Substitutions in an antibody Fv against LAMTOR5

The starting design is an antibody Fv modelled against late endosomal/lysosomal adaptor and MAPK and MTOR activator 5 (LAMTOR5) from Filarioidea. Its light chain covers a patch of helix and strands, while CDR-H3 lies against the same helix.

Starting design: VH: QVQLVQSGAEVKKPGSSVKVSCKASGGTFSKHAINWVRQAPGQGLEWMGGILPIDDTTNYAQKFQGRVTITADKSTSTAYMELSSLRSEDTAVYYCARHLGKSPGFAGTIGVWGQGTTVTVSS VL: QSVLTQPPSASGTPGQRVTISCSGSISNILLLDVNWYQQLPGTAPKLLIYDNDERLSGVPDRFSGSKSGTSASLAISGLQSEDEADYYCAAYDFFRRASVFGGGIKLTVL

Target: MESQLEKLADEMVTKEQVKGVLCADESGLNVCSRGTLSNAAGDAAVNLLKLASNLEPSLPMSSIVIELTGIDGSALYMTKEGALTTAVHRIDRKSRDFD

In silico complex, binder last:
Amino acid sequence: MESQLEKLADEMVTKEQVKGVLCADESGLNVCSRGTLSNAAGDAAVNLLKLASNLEPSLPMSSIVIELTGIDGSALYMTKEGALTTAVHRIDRKSRDFD
Amino acid sequence: QVQLVQSGAEVKKPGSSVKVSCKASGGTFSKHAINWVRQAPGQGLEWMGGILPIDDTTNYAQKFQGRVTITADKSTSTAYMELSSLRSEDTAVYYCARHLGKSPGFAGTIGVWGQGTTVTVSS
Amino acid sequence: QSVLTQPPSASGTPGQRVTISCSGSISNILLLDVNWYQQLPGTAPKLLIYDNDERLSGVPDRFSGSKSGTSASLAISGLQSEDEADYYCAAYDFFRRASVFGGGIKLTVL
């Protein structure tokens, strides 16, 4: 189970558009992280999702995604399914440069 | 270029098992995940599971957990999918398909497809 | 029962542009990437577009892909009679840890 989650995170960060991946438990401790997202990001992601659920309490947590958009065209997505909080840092580009 | 060649059509009775082979040629077998996808008549594509031949790690769709077994033989560059306790609703074309690039896991792009193997389950 | 949702059919006339839609969720299309497959009758699926918008070598440039949020689109410009086929979107699903497909859409060229 966790080794497959680690293989998934490894594969995601091989893509140029994916800068970081993190999965955290309910306490904010890392289950897995790769790239730009460090151990500290897990606690922040869990707490942000808890606060966001208070803005619209009628929405189930699993229907909430937080998107933080950087002026550099990057985005950080945070979501929760069951006990697992996931954060993905992507570059929101239209296309890659090609030779 | 990479080709995947599958074993021939099979007719099976309910309750039996089928084992479909998928031989890869023209590429590096061990570093690319092999997936199994089926398609019932008139229906869409349904992912069943896959294997990473480098370390024999498998991943099965929940629906097939306990009935499907996927294996790989690196020495012959051949993957196998065995489905047990067959029912009439298992009648389908079964495809093997390889990831496009090297894959540390199962999230890669399914790119190269075998020709399909028709399995008919009838009494 | 497909995880990704596609309309069952679409149609167009030669020379037109058609757009084929695919609707998913946070755990697949939003967090991960979309691939597109063409299936001609009686044949195996064929990869057209991977990583949302990358054309596989040999695929005509009149095929293009895009995604927005939890939705993805395949556009075919300059529609031709040989484009009549079934089209599937696909993605990996983070929480299912499984590849998931759309139900497929039959494109008819009138």

All structures and binding outcomes here are computed, and none has been checked by experiment. H: and L: mark the binder's heavy and light chains, target residues have no prefix, and each chain is numbered sequentially.

1. The backbone of H:F106 in CDR-H3 hydrogen-bonds to E11. Is H:F106R bad news for binding? Prediction: Yes, binding suffers greatly. No reliable pose emerges, and a backbone bond alone does not explain why the side chain matters.

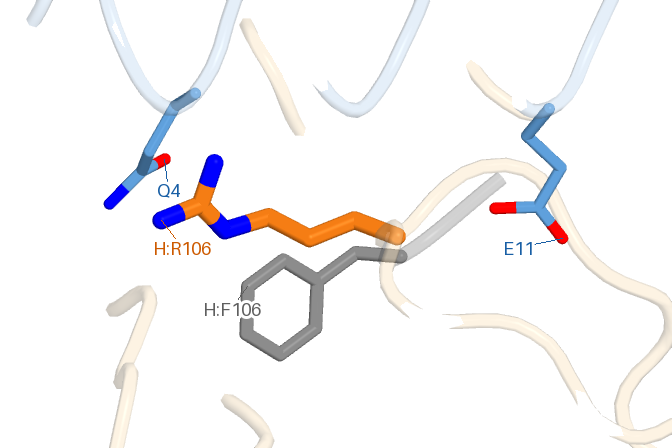
H:F106R overlaid on the earlier pose near Q4 and E11, with the old side chain gray, the new orange and target residues blue. Throughout, dashed lines are the polar contacts of just the one model drawn; the discussion ignores those that don't recur across predictions.

2. L:F94 in CDR-L3 nestles among L5, L8, M12, C23 and T86. Would ordering L:F94S give a better binder? Prediction: No, a far worse one, with no dependable pose. Serine is probably too small and polar to fill this largely hydrophobic pocket.

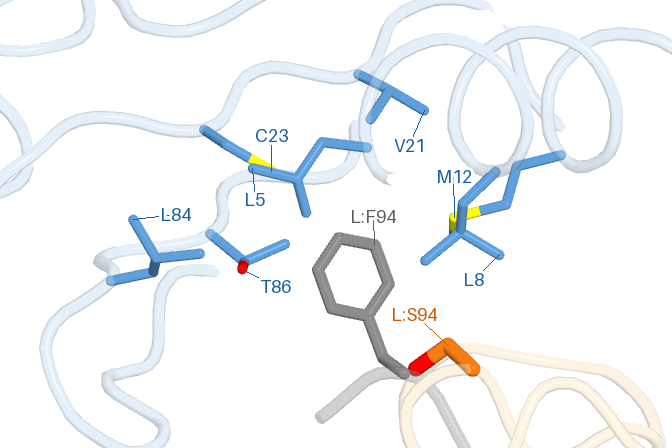
L:F94S among L5, L8, M12, C23 and T86.

3. H:G105 in CDR-H3 bonds to E11 through its backbone, and L:F95 in CDR-L3 rests on E81 and L84. Is H:G105Y + L:F95N a gain-of-binding variant? Prediction: No, it loses binding heavily. Its placement is uncertain. Tyrosine may crowd the helix, or asparagine may sacrifice packing.

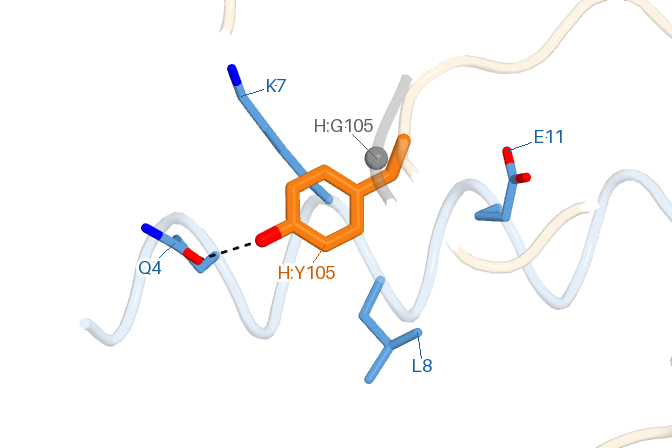
H:G105Y beside Q4, K7, L8 and E11.

4. H:T57 (CDR-H2) grazes K7, L:L31 (CDR-L1) meets V88 and makes a backbone bond to R90, and L:D51 (CDR-L2) forms salt bridges with K15 and R96. Can H:T57I + L:L31D + L:D51I out-bind the running best? Prediction: No, it falls far short and finds no convincing pose. Burying a charge and removing salt bridges are both plausible causes.

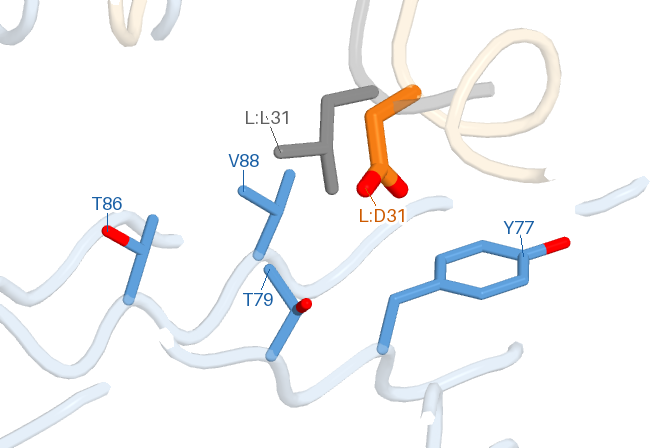
L:L31D overlaid on the earlier pose near Y77, T79, T86 and V88.

5. L:L30 in CDR-L1 lies against V65 and Y77. Would L:L30V disrupt binding? Prediction: Yes, binding weakens. Valine keeps Y77 but loses V65, probably because its reach is shorter.

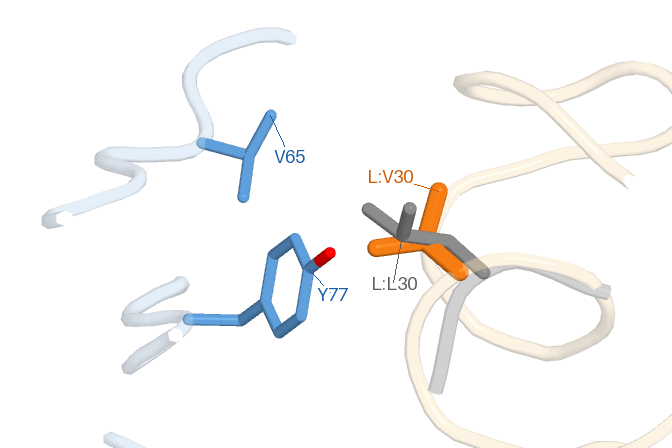
L:L30V beside V65 and Y77.

6. H:T57 only brushes K7. Does H:T57K retain, exceed or fall short of the running best's binding? Prediction: It retains it, and is not adopted. Lysine forms a salt bridge with E11, while H:T28 gains D99, H:F106 adds packing against E11 and L:L31 gains Y77. L:Y92 loses L8 and L:F94 loses C23, which may cancel the benefit.

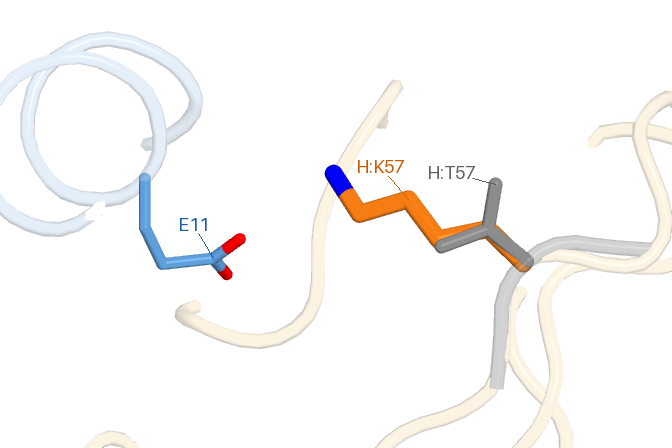
H:T57K near E11, with the old binder overlaid on the new pose.

7. L:L30 contacts V65 and Y77, and L:Y92 in CDR-L3 contacts L8. Is L:L30V + L:Y92F bad news for binding? Prediction: No, it is neutral, so the start remains the running best. Valine again keeps only Y77, and phenylalanine keeps L8. Since valine alone scores worse, L:Y92F appears to compensate, perhaps because a ring without a hydroxyl suits its leucine neighbour.

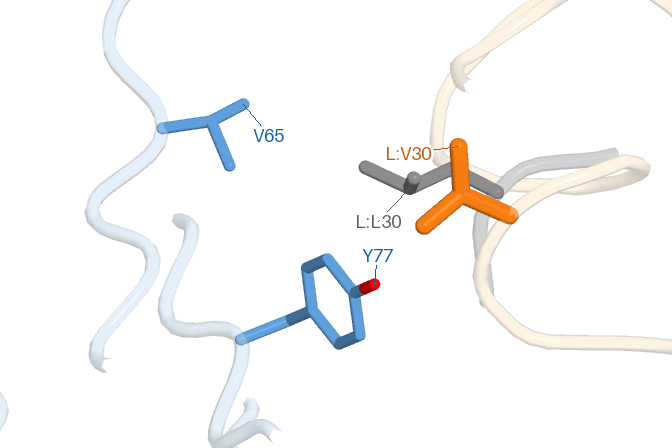
L:L30V with V65 and Y77.

8. H:T58 in CDR-H2 skims Q4, while L:D51 pairs with K15 and R96. Would ordering H:T58R + L:D51T give a better binder? Prediction: No, a much worse one, lacking a trustworthy pose. Threonine cannot replace aspartate's charge, although the bulky arginine could also contribute.

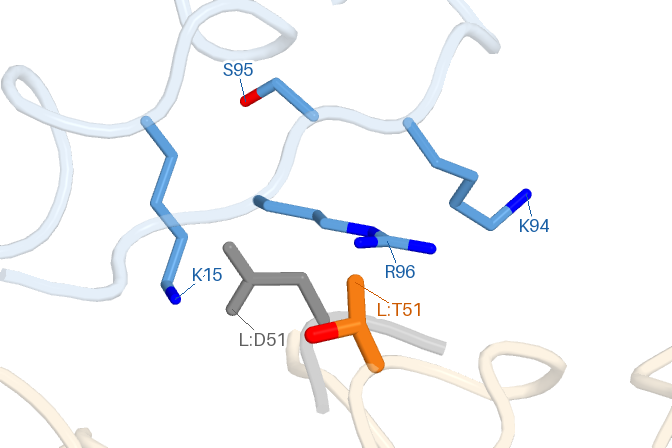
L:D51T near K15, K94, S95 and R96.

9. H:A107 (CDR-H3) holds E11 by packing and a backbone bond, L:D53 (CDR-L2) has no lasting contact, and L:F94 fills the hydrophobic pocket. Should H:A107S + L:D53T + L:F94K count as a gain-of-binding variant? Prediction: No, binding drops sharply, and no clear pose remains. Lysine in the pocket is a likely cause given round 2, but its effect is not isolated.

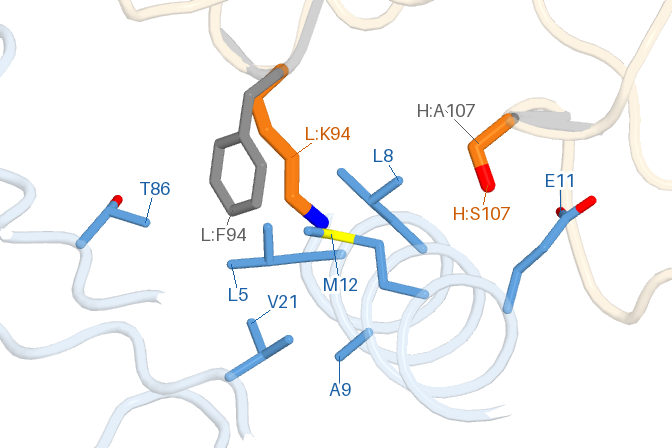
L:F94K and H:A107S overlaid on the earlier pose near L5, L8, E11 and M12.

10. L:D53 has no regular partner on the target. Can L:D53Y out-bind the running best? Prediction: Yes, it can, and it is carried forward. Tyrosine settles against R93, though L:F95 loses L84. The larger ring probably reaches surface that aspartate cannot.

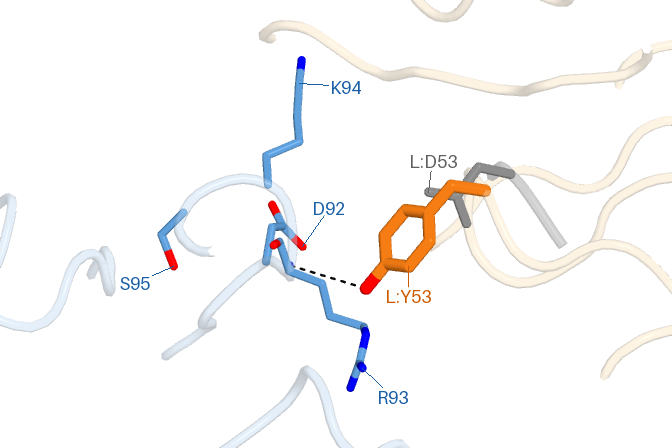
L:D53Y beside D92, R93, K94 and S95.

11. L:D51 now lies against K15 in a salt bridge, and L:Y92 touches L8. Would L:D51H + L:Y92H disrupt binding? Prediction: Yes, severely. The variant cannot be placed reliably. The histidines may cost both the charge pairing and some hydrophobic packing.

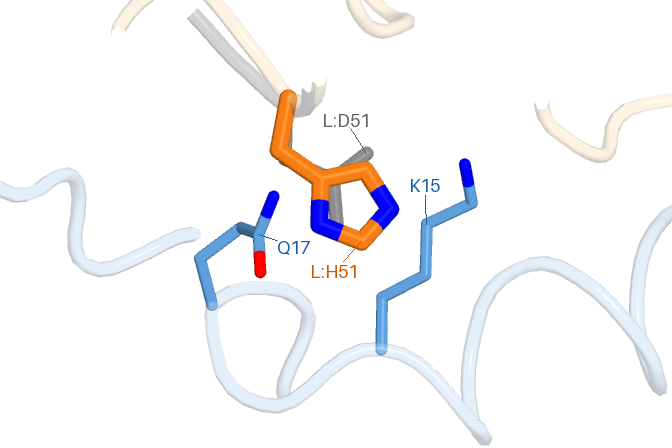
L:D51H near K15 and Q17.

12. L:L30 touches V65 and Y77, L:Y92 touches L8, and L:R97 in CDR-L3 leans on L5. Does L:L30V + L:Y92F + L:R97I retain, exceed or fall short of the running best's binding? Prediction: It exceeds it, and all three are kept. Valine holds Y77, phenylalanine holds L8, and isoleucine covers Q4 and L5. L:F95 regains L84, while H:G105 loses its E11 bond. The first two substitutions tie in round 7, which hints that isoleucine's nonpolar packing helps, though that comparison lacks L:D53Y.

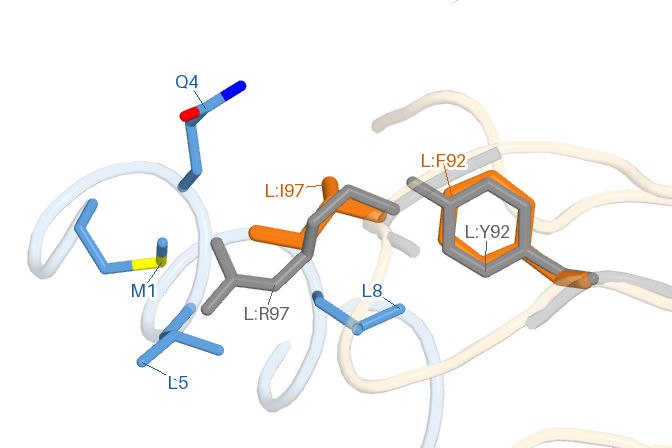
L:R97I and L:Y92F beside M1, Q4, L5 and L8.

13. H:D55 in CDR-H2 forms a salt bridge with K7, L:Y53 now only grazes D92, R93 and D97, and L:F95 spans T79, E81, L84 and T86. Is H:D55Y + L:Y53D + L:F95N bad news for binding? Prediction: Yes, binding suffers badly, with no credible pose. Removing a salt bridge, reversing round 10 and losing the L:F95 ring could each contribute.

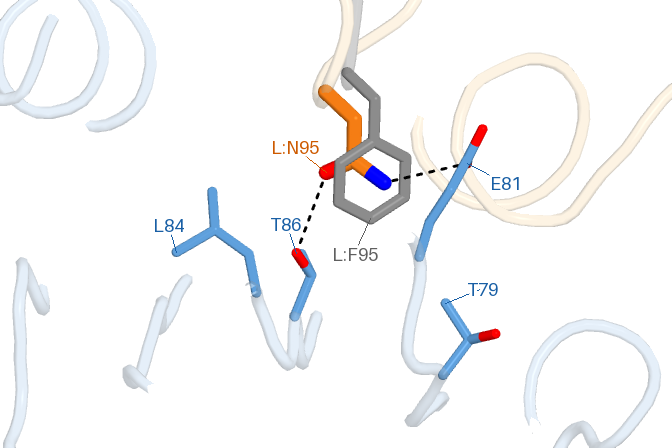
L:F95N among T79, E81, L84 and T86.

14. L:D51 pairs with K15 and hydrogen-bonds to Q17. Would ordering L:D51S give a better binder? Prediction: No, a far worse one. Serine scarcely reaches Q17, and L:F95 loses L84. The missing salt bridge probably outweighs both a new H:A107 backbone bond to K15 and relief of the like-charge contact between L:D33 and D92.

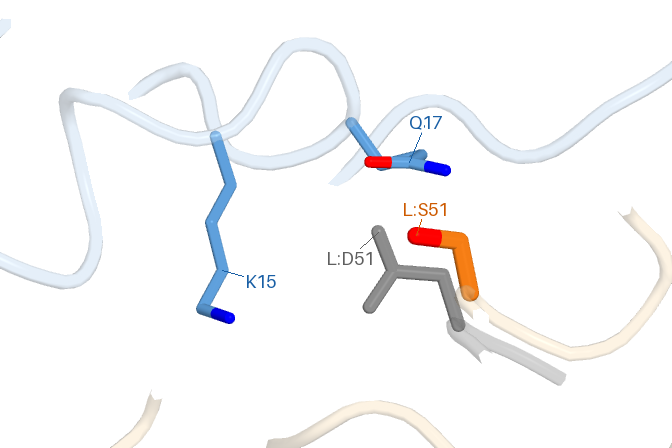
L:D51S near K15 and Q17.

15. L:D51 still engages K15 and Q17 in the running best. Is L:D51W a gain-of-binding variant? Prediction: No, it loses a great deal. Tryptophan finds no stable contact, and L:F95 loses T79, although H:A107 again bonds to K15. With small and large replacements both faring poorly, the negative charge seems to be what matters.

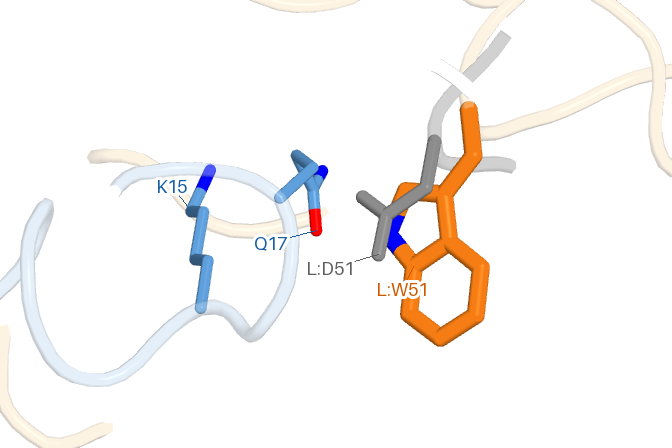
L:D51W near K15 and Q17.

16. H:P104 in CDR-H3 rests on E11, while L:L31 touches V88 and bonds to R90 through its backbone. Can H:P104T + L:L31F out-bind the running best? Prediction: Yes, it can, and both are kept. Threonine hardly meets E11, whereas phenylalanine preserves the R90 bond and spreads over Y77, T79, T86 and V88. Broader packing on the strands may explain the gain, but neither substitution is tested alone.

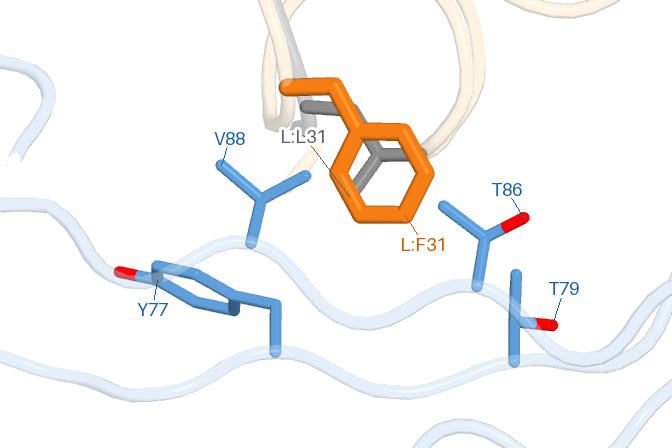
L:L31F beside Y77, T79, T86 and V88.

The overall best carries H:P104T + L:L30V + L:L31F + L:D53Y + L:Y92F + L:R97I. Its interface is confidently modelled, and it is predicted to bind far better than the start.

Final design: VH: QVQLVQSGAEVKKPGSSVKVSCKASGGTFSKHAINWVRQAPGQGLEWMGGILPIDDTTNYAQKFQGRVTITADKSTSTAYMELSSLRSEDTAVYYCARHLGKSTGFAGTIGVWGQGTTVTVSS VL: QSVLTQPPSASGTPGQRVTISCSGSISNIVFLDVNWYQQLPGTAPKLLIYDNYERLSGVPDRFSGSKSGTSASLAISGLQSEDEADYYCAAFDFFRIASVFGGGIKLTVL

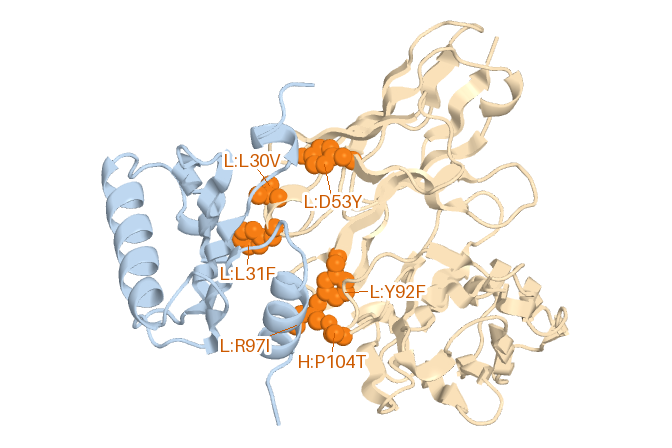
The final complex, with the target pale blue, the binder pale orange and side chains that differ from the start as orange spheres.

Against this target, the predictions favor a hydrophobic light-chain surface with polar anchors. L:F94 fills the pocket around L5, L8 and M12, the rings of L:F31 and L:F95 cover the strands, and nonpolar L:F92 and L:I97 line the first helix. At L:53, near R93 and K94, tyrosine is preferred to aspartate. Acidic L:D51 pairs with K15, L:D33 pairs with K15 and R90, and the backbone from H:G105 to H:G108 grips E11.

The predictions argue against removing the charge at L:51, placing a small polar residue at L:94, putting arginine at H:106, or shortening L:L30 on its own. Charges at L:31 or L:94 and asparagine at L:95 also look risky, though they appear only in combinations.